# Designing a nanobody against a CYTH domain, one mutation set at a time

The target was a CYTH domain-containing protein from a Phycisphaerales bacterium, possibly one domain of a longer chain: MQNIEFKAELRDLPAARQQCQTLGAVEAGRFEQVDTYFRLTDGRLKRRESTGEPTQWIFYHRPDRARPRMSNFSILSDEEARRRWGTHSLTEWLRVTKTRELWMLDSVRIHLDLVNRLGTFIEFEAPVSKTRSVERCHEEIAVLRKTFMPILGEPVSASYSDLMALDPASST

The binder was a nanobody of 114 residues, and the starting design read: QVQLVETGGGLVQPGGSLRLSCTASGFTFSSSLMTWYRQAPGKQRELVAVIQFDDSYTNYTDSVRGRFTISRDNTKNMVYLQMNSLKPEDTAVYYCNVYPSDSWGQGTQVTVSS

Structure prediction before any mutation:
């Protein structure tokens, strides 16, 4: 599966909700998520535990850059992950806990994230498919970035795990 | 493999009702967020309704709120869309989907015409 993704700090969460409503996006749910990250030599692996959902393993490749970027990912079950990596080859790196609000603007996903110790973030995900070209997805993200620009903070190139690793309080 | 089969569409007069059904397989249905989309001729596919895995949370696009009701039966792996007070602008092919899958069924045609 492939997404075009963009992430930034979010200055005003209530204003972001209102902007989502103005766009005609539909709030699809709120999730408490614990992402456990594992170190791999190639790609990134996290185990996601979300309120009321089965555990998912997300394996992905994504360049670290502030501009919108491609994310190539696979979602695996516990059994599939165990088959691929086993229990002995996975080293837990760290955990990120967040509350995620999922807003859907048709196929485009808008995440309003309150990330423990890191603050509030917004993420746009435009899924690439046979009917949704990479160029189209970039255009959709560009429109959203312009629309939300007054309430965006700094664009974020790193994953939450990388940001958490830089937090002095997490290095004890 | 995610597989979705929509049924229950048809021709109906304005003000009429239809109930759409979606049979789902190839994933853990009872813990999945389910959605209904529609696509009118010459338009982009639009989200219509969402339902959480335990049906405690539902939401709708503004144009259908109060007229459409999404529901689910986790014992049968089915999602439903009850459509009341139908209008000509509701004419579309209706699709169910599972978040975050990009797999689609054939859809079911709903035509609202006098």
């Amino acid at each position: 599966m492939q997404n075009i993704e963009f992430k930034a700090e979010l200055r005003d969460l209530p204003a972001a909700r209102q902007q989502c409503q103005t766009l005609g996006a539909v709030e699809a749910g709120r999730f408490e998520q614990v992402d456990t990250y594992f170190r791999l030599t190639d790609g990134r692996l996290k185990r996601r535990e979300s309120t009321g959902e089965p555990t998912q393993w997300i394996f992905y490749h994504r360049p670290d850059r502030a501009r919108p970027r491609m994310s190539n990912f696979s979602i695996l079950s516990d059994e599939e992950a165990r088959r691929r990596w086993g229990t002995h080859s996975l080293t837990e790196w760290l955990r990120v806990t967040k509350t995620r609000e999922l807003w859907m603007l048709d196929s485009v996903r808008i995440h309003l994230d309150l990330v423990n110790r890191l603050g509030t973030f917004i993420e746009f995900e435009a899924p690439v498919s046979k009917t949704r070209s990479v160029e189209r997805c970039h255009e959709e993200i560009a429109v959203l970035r312009k629309t939300f620009m007054p309430i965006l903070g700094e664009p974020v190139s790193a994953s939450y795990s990388d940001l958490m690793a830089l937090d002095p309080a997490s290095s004890t | 493999q995610v597989q979705l089969v929509e049924t229950g569409g048809g021709l109906v007069q304005p003000g009429g009702s239809l109930r759409l059904s979606c049979t789902a397989s190839g994933f853990t249905f009872s813990s999945s967020l389910m959605t209904w989309y529609r696509q009118a001729p010459g338009k982009q596919r639009e989200l219509v309704a969402v339902i959480q895995f335990d049906d405690s949370y539902t939401n709708y696009t503004d144009s259908v709120r109060g007229r459409f009701t999404i529901s689910r039966d986790n014992t049968k792996n089915m999602v439903y869309l009850q459509m009341n007070s139908l209008k000509p602008e509701d004419t579309a092919v209706y699709y169910c989907n599972v978040y975050p899958s990009d797999s689609w069924g054939q859809g079911t045609q709903v035509t609202v015409s006098s």

Both chains are numbered sequentially, so binder numbers do not follow an antibody scheme. Everything reported here, structures and outcomes alike, was computed by a prediction model rather than measured, and real binding may differ.

The starting design sat mainly on target strand residues. In CDR2, binder Val50, Tyr57 and Asn59 met target Val26, Glu27 and Ala28, with Tyr57 and Asn59 both hydrogen-bonding to the backbone of Glu27. In CDR3, binder Tyr99 packed on target Leu102, Met104 and Arg109. Framework residues joined in: Leu47 packed on target Val26 and Met104, and Tyr37 hydrogen-bonded to the backbone of target Asp106. At the edge, CDR1 Ser31 and CDR2 Phe53 met the target loop at Pro54 and Gly52.

Each design below carried its mutations on the running best, which changed only when a design scored above it.

## Design 1: L33Y/Y99V

This design paired L33Y in CDR1 with Y99V in CDR3, and computed binding went down sharply, so the starting design stayed the running best. Leu33 had packed on target Ala28, and Tyr99 on target Leu102, Met104 and Arg109. The model found no reliable placement for the variant, so its new contacts cannot be read. Valine is smaller than tyrosine and has no aromatic ring, which may have weakened the CDR3 contact, but the two mutations were not separated.

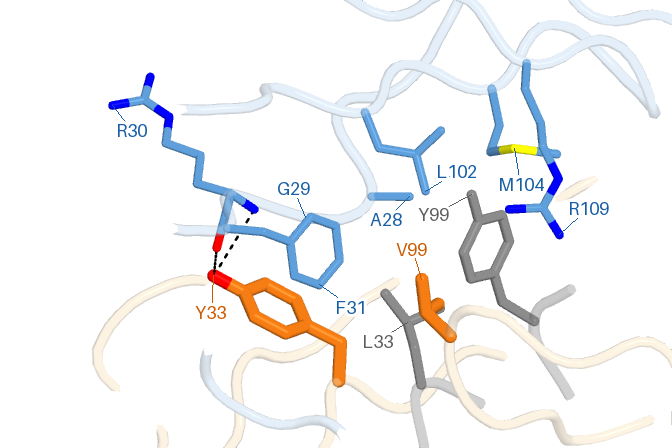
Close-up of L33Y and Y99V, with the old side chains gray, the new ones orange and target residues including Ala28, Leu102, Met104 and Arg109 blue. The close-ups each come from a single predicted structure, whose polar contacts are dashed; the text follows the consensus of the predictions, so the two can differ.

## Design 2: S31Y/F53V/P100L

S31Y in CDR1, F53V in CDR2 and P100L in CDR3 were together predicted to be helpful, and this design became the running best. Tyr31 still packed on target Pro54, while Val53 made only light contact with target Gly52 and Glu53. Pro100 had offered a backbone hydrogen bond to target Arg109; Leu100 packed on that arginine instead. Elsewhere, binder Gln52 now packed on target Phe31 and binder Asp102 on target Ser129, while Leu33 lost its packing on Ala28 and Gln44 its hydrogen bond to Arg136. The new CDR3 contacts may have outweighed those losses, though no single mutation can take the credit.

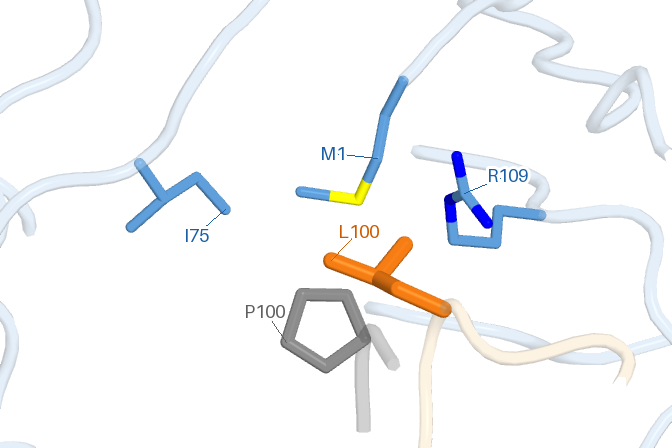
Close-up of P100L near target Met1, Ile75 and Arg109.

## Design 3: N59H/L100Q/D102E

With N59H in CDR2 and L100Q and D102E in CDR3, the design scored far below the running best in computed binding and was set aside. Asn59 had packed on target Val26 and hydrogen-bonded to the backbone of Glu27, Leu100 had packed on Arg109, and Asp102 had both hydrogen-bonded to and packed on Ser129. No dependable pose emerged to show what replaced them. Glutamate keeps aspartate's charge but is longer, so charge alone may not be enough at 102; the other two mutations could equally be responsible.

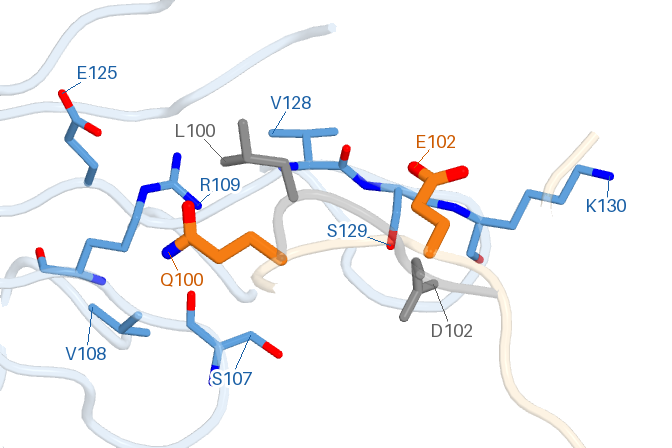
Close-up of D102E and L100Q laid onto the earlier design's pose, near target Arg109, Ser129 and Lys130.

## Design 4: Y57N/L100W

Y57N in CDR2 and L100W in CDR3 brought a predicted loss, and the running best stood. Tyr57 had hydrogen-bonded to the backbone of target Glu27 and packed on Glu27, Ala28 and Gly29; Asn57 kept no steady contact. Trp100 moved its packing from target Arg109 to Met1. Asparagine is smaller and has no ring, which probably explains the missing CDR2 packing, but the share of each mutation in the loss is unknown.

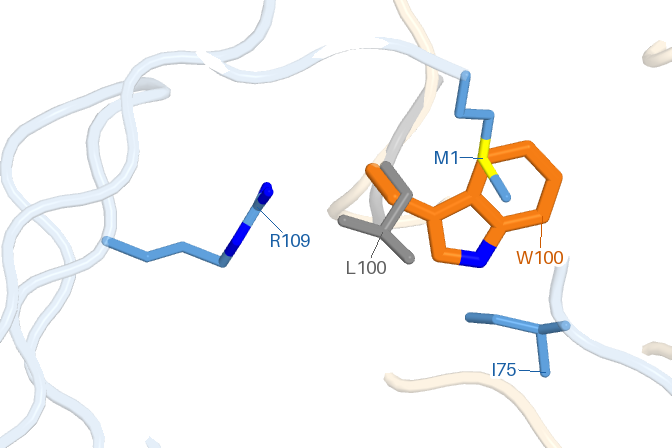
Close-up of L100W near target Met1, Ile75 and Arg109.

## Design 5: Y31N/Q52W

Combining Y31N in CDR1 with Q52W in CDR2 was predicted to be very harmful, so nothing was carried forward. Asn31 still packed on target Pro54. Gln52 had hydrogen-bonded to the backbone of target Ala28 and packed on Phe31; Trp52 packed on Arg30 and Phe31 without that hydrogen bond. Binder Gln44 regained its bond to target Arg136, evidently too little to compensate. Tryptophan's bulk may suit position 52 poorly.

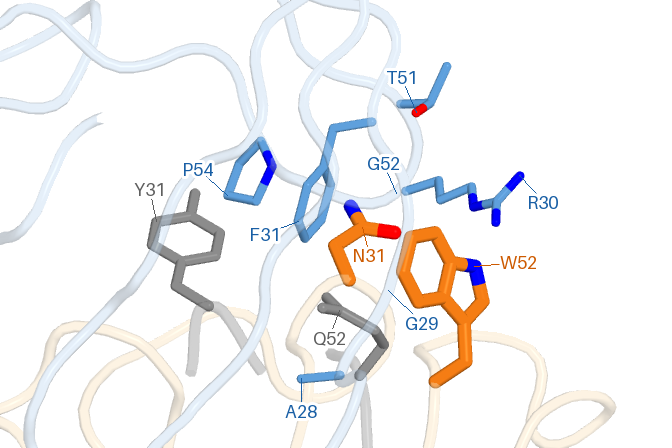
Close-up of Q52W and Y31N near target Ala28, Arg30, Phe31 and Pro54.

## Design 6: N59R/L100F/D102S

N59R, L100F and D102S together gave a large predicted loss, leaving the running best in place. The contacts at stake were those of Asn59 with target Val26 and Glu27, Leu100 with Arg109, and Asp102 with Ser129. The variant had no trustworthy pose. Arginine is much larger than asparagine and carries a charge, which may not suit packing against Val26, but three simultaneous mutations leave the cause open.

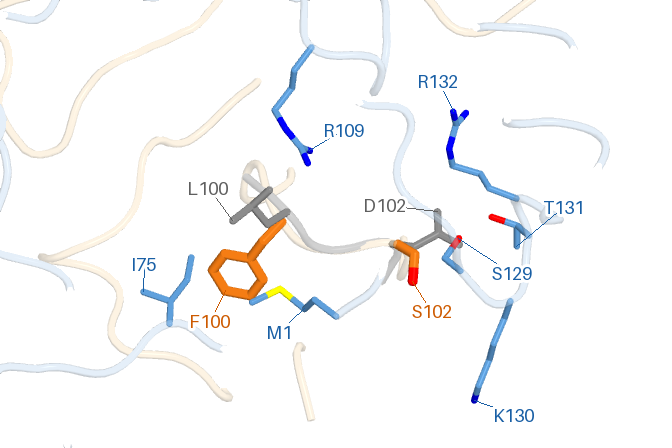
Close-up of D102S and L100F laid onto the earlier design's pose, near target Met1, Ile75, Arg109 and Ser129.

## Design 7: N59D/Y99F/D102N

This set, N59D in CDR2 with Y99F and D102N in CDR3, sent computed binding far down, and the running best was unchanged. Two of the mutations were small: Y99F removes a hydroxyl, and D102N removes a negative charge at nearly constant size. N59D adds a negative charge where Asn59 had bonded to the backbone of target Glu27, itself an acidic residue, so repulsion is a possible reason. With the binder's placement uncertain, that remains a guess.

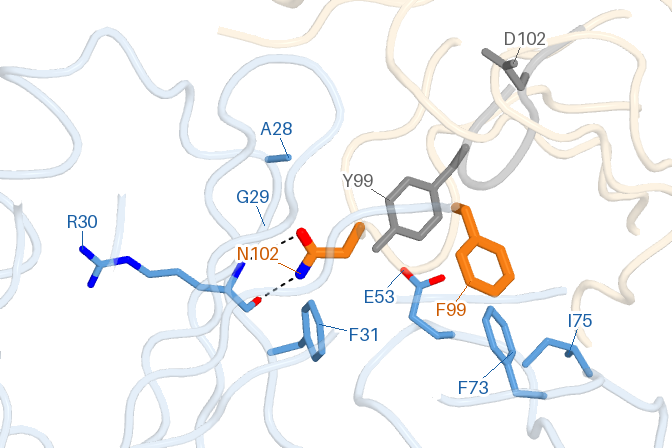
Close-up of Y99F and D102N, with target Ala28, Phe31, Phe73 and Ile75 among the residues drawn.

## Design 8: L33A/Y57W/N59S

L33A in CDR1 with Y57W and N59S in CDR2 scored far below the running best in computed binding, and was dropped. Leu33 had only lightly touched target Ala28 and Leu102, whereas Tyr57 and Asn59 both held the backbone of Glu27. The model could not place the variant with confidence. Alanine and serine are smaller than the residues they replaced, so lost packing is plausible, but the contributions cannot be divided.

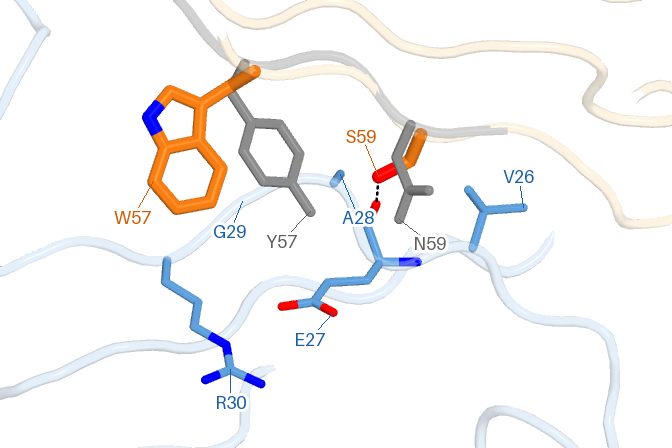
Close-up of Y57W and N59S near target Val26, Glu27, Ala28 and Gly29.

## Design 9: D54N/L100Y/D102T

D54N in CDR2, joined by L100Y and D102T in CDR3, was expected to hurt, and the running best remained. Position 54 had no steady target contact before or after. Tyr100 packed on target Met1 and Ile75 instead of Arg109, and Thr102 packed on Pro127 and Ser129 but lost the hydrogen bond to Ser129. Leu33 regained packing on Ala28, while Gln52 lost its bond to that residue's backbone. The lost hydrogen bonds may have mattered more than the added packing.

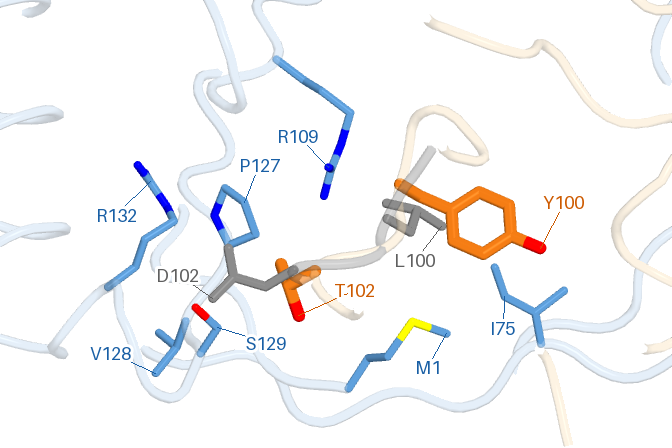
Close-up of D102T and L100Y near target Met1, Ile75, Arg109, Pro127 and Ser129.

## Design 10: Y99F/L100M/D102S

Three neighbors in CDR3 changed here, Y99F, L100M and D102S, and the computed result was a steep drop, so the running best held. Tyr99 had packed on target Leu102, Met104 and Arg109, Leu100 on Arg109, and Asp102 had contacted Ser129. No settled pose shows their replacements. Serine lacks aspartate's charge, one possible reason among three.

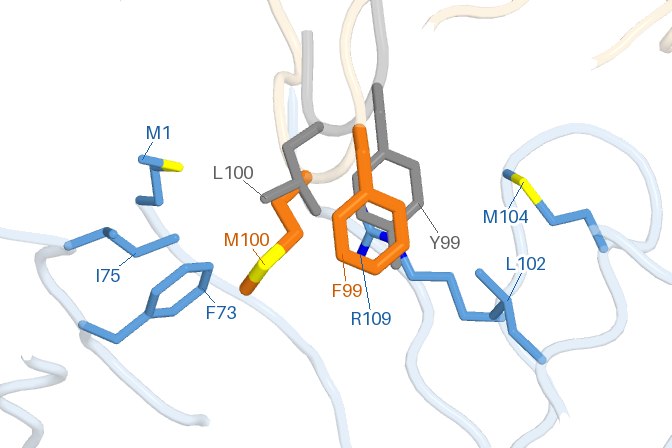
Close-up of Y99F and L100M near target Phe73, Ile75, Leu102, Met104 and Arg109.

## Design 11: Q52M/Y57Q/Y99F

Q52M and Y57Q in CDR2, with Y99F in CDR3, were jointly predicted to be very harmful, and the running best was kept. Gln52 and Tyr57 had hydrogen-bonded to the backbones of target Ala28 and Glu27 respectively. Methionine's side chain is a poor hydrogen-bonding partner, and glutamine has no aromatic ring, so both CDR2 contacts may have weakened. The uncertain pose cannot confirm it.

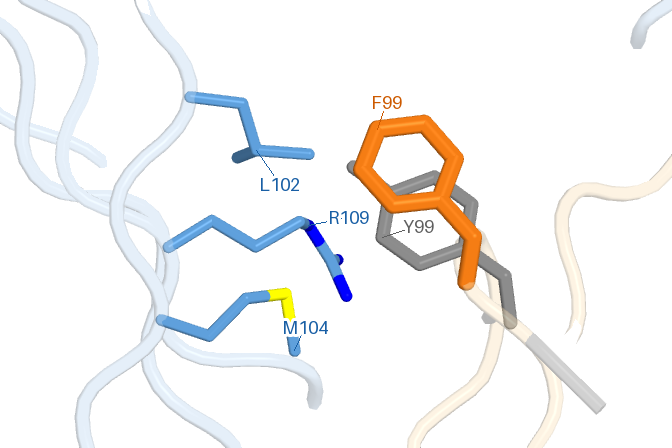
Close-up of Y99F near target Leu102, Met104 and Arg109.

## Design 12: Y99W/L100M/D102P

With Y99W, L100M and D102P all in CDR3, computed binding fell a long way, and the design was not carried forward. Tryptophan kept an aromatic ring at 99 but is larger than tyrosine, while proline at 102 could not offer aspartate's side-chain hydrogen bond to target Ser129. That loss may have contributed, but the model gave no firm placement to check.

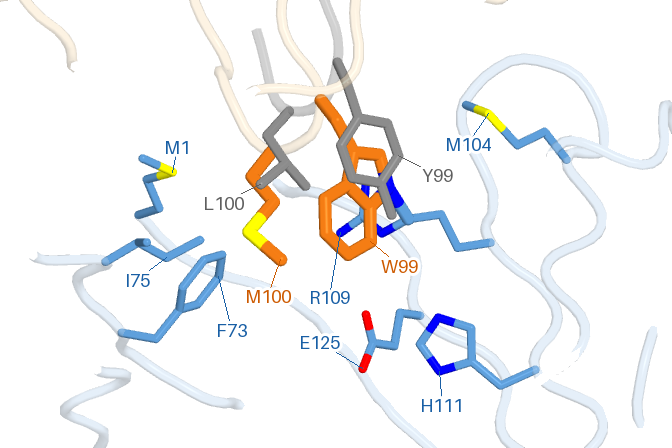
Close-up of Y99W and L100M near target Phe73, Ile75, Met104 and Arg109.

## Design 13: Y57K/D102L

Y57K in CDR2 and D102L in CDR3 produced a predicted loss, so the running best stayed put. Lys57 held no steady target contact, giving up tyrosine's packing on Glu27, Ala28 and Gly29. Leu102 packed on target Pro127 and Ser129, but its nonpolar side chain could not replace aspartate's hydrogen bond, a likely cost. Gln52 also lost its packing on Phe31.

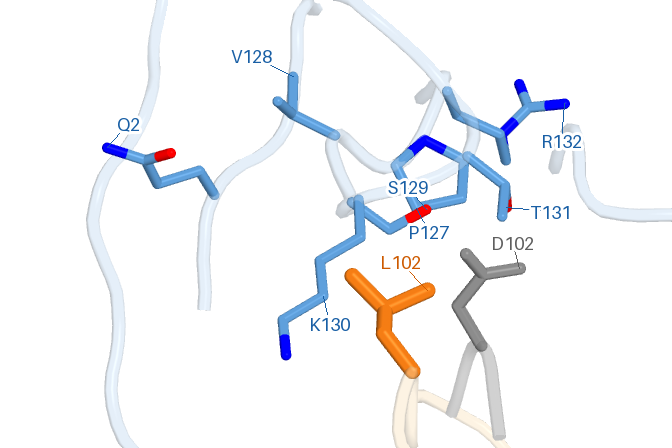
Close-up of D102L near target Pro127, Ser129 and Lys130.

## Design 14: Y31P/Y57K

Y31P in CDR1 and Y57K in CDR2 brought a large predicted gain, and this design became the running best. The listed contacts do not explain it. Pro31 touched target Pro54 only lightly, Lys57 again held no steady contact, and Asp102 lost its packing on target Ser129. Y57K had also been present in Design 13, which scored below its running best, so its effect seems to depend on its companions; neither mutation was tested alone.

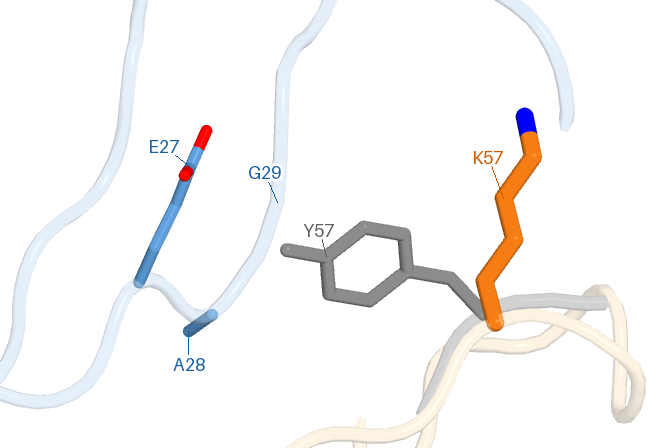
Close-up of Y57K near target Glu27, Ala28 and Gly29.

## Design 15: V53A/N59T/S101Y

V53A and N59T in CDR2, plus S101Y in CDR3, scored far below the new running best in computed binding, which therefore stood. Thr59 kept both of asparagine's contacts, packing on target Val26 and bonding to the Glu27 backbone. Ala53 brushed only Gly52, and Tyr101 newly packed on Ile75. Meanwhile Leu47 lost packing on Met104, Gln52 on Phe31 and Leu100 on Arg109. The bulky new tyrosine may have disturbed its neighbors, though this was not isolated.

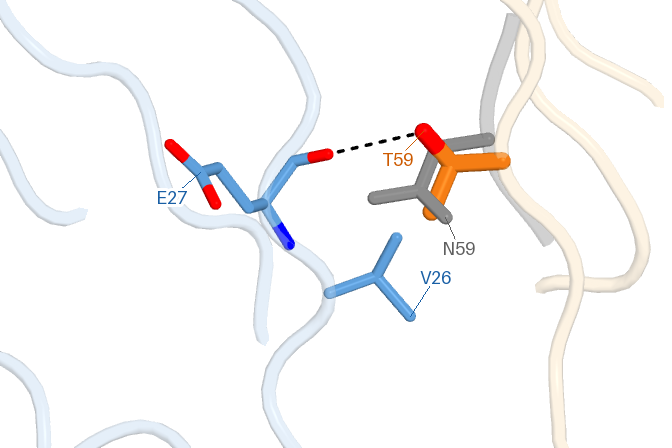
Close-up of N59T near target Val26 and Glu27.

## Design 16: F29T/L100M

F29T in CDR1 and L100M in CDR3 were predicted to be harmful, and the running best was retained. On paper the contacts grew: Thr29 packed on target Ser77, where Phe29 had only grazed Ile75 and Ser77, and Met100 added Phe73 to leucine's packing on Ile75 and Arg109. The contacts therefore leave the loss unexplained.

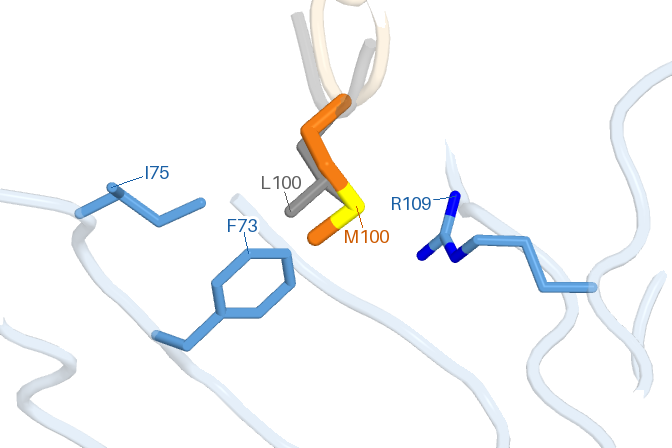
Close-up of L100M near target Phe73, Ile75 and Arg109.

## Design 17: Q52W/V53R

Two adjacent CDR2 mutations, Q52W and V53R, led to a large predicted loss, so the running best did not change. Trp52 kept the hydrogen bond to the Ala28 backbone and packed on target Ala28, Gly29, Phe31, Glu53 and Leu102, while Arg53 packed on Pro54. Yet binder Leu47 lost its backbone hydrogen bond to Asp106. Fitting two larger side chains may have cost more than their contacts returned.

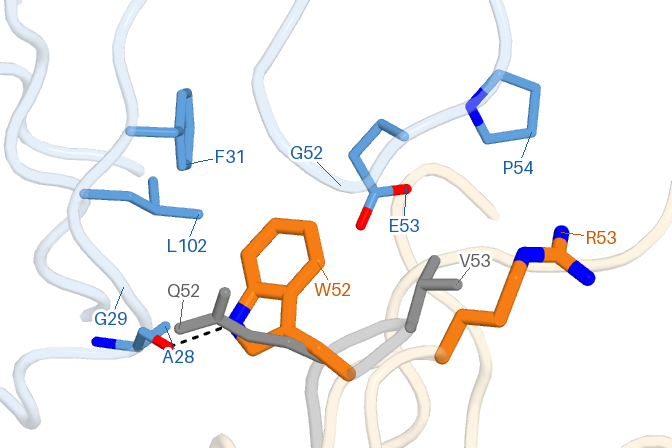
Close-up of Q52W and V53R near target Ala28, Phe31, Glu53, Pro54 and Leu102.

## Design 18: Q52W/Y99F/L100S

Q52W in CDR2 with Y99F and L100S in CDR3 was expected to hurt badly, and the running best was left as it was. Gln52 had bonded to the Ala28 backbone and packed on Phe31, Tyr99 had packed on Leu102, Met104 and Arg109, and Leu100 on Ile75 and Arg109. Serine is small and polar, so it probably could not replace leucine's packing, but no clear pose was available.

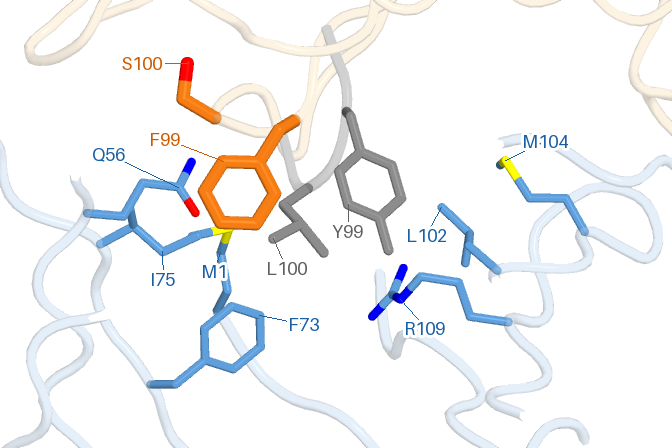
Close-up of Y99F and L100S laid onto the earlier design's pose, near target Ile75, Leu102, Met104 and Arg109.

## The best design

The best design overall was Design 14, which differed from the start by S31P, F53V, Y57K and P100L and was predicted to bind far better: QVQLVETGGGLVQPGGSLRLSCTASGFTFSPSLMTWYRQAPGKQRELVAVIQVDDSKTNYTDSVRGRFTISRDNTKNMVYLQMNSLKPEDTAVYYCNVYLSDSWGQGTQVTVSS

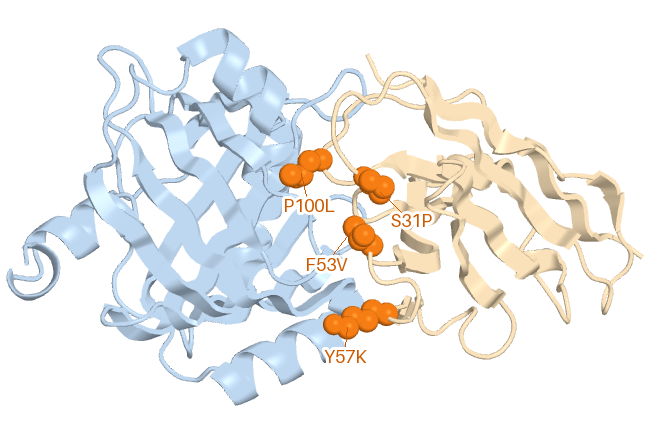
The whole final complex, with the target pale blue, the binder pale orange and the side chains that differ from the start shown as orange spheres.

## What this target wants from a binder

The predictions favor a mostly nonpolar core with a few well-placed polar side chains. Binder Leu47 and Val50 covered target Val26 and Ala28, with Leu47 also reaching Met104, and Leu33 packed on Ala28. Neither tyrosine nor alanine at 33 came out ahead, though always alongside other mutations.

In CDR3, the predictions favor tyrosine at 99, against target Leu102, Met104 and Arg109. Designs with valine, phenylalanine or tryptophan there all fell far short, but never as single mutations. Leucine at 100 belonged to both improved designs, and no replacement raised computed binding, even when methionine or an aromatic residue still found contacts.

In CDR2, the predictions favor a medium-sized polar side chain at 52 and at 59, reaching the backbones of target Ala28 and Glu27. Tryptophan at 52 failed in three combinations, once with more contacts than glutamine had made. Every replacement of Asn59 came in a losing set, including threonine, which kept its contacts, so contacts alone do not settle that position.

At the edge, proline at 31 and lysine at 57 helped as a pair for reasons the contacts do not show. Aspartate at 102 is worth keeping provisionally, since no design that replaced it did better.

What the predictions advise against is adding bulk simply to touch more of the target, or changing several core positions at once. The most useful next designs would test single mutations at 31, 57, 59 and 99.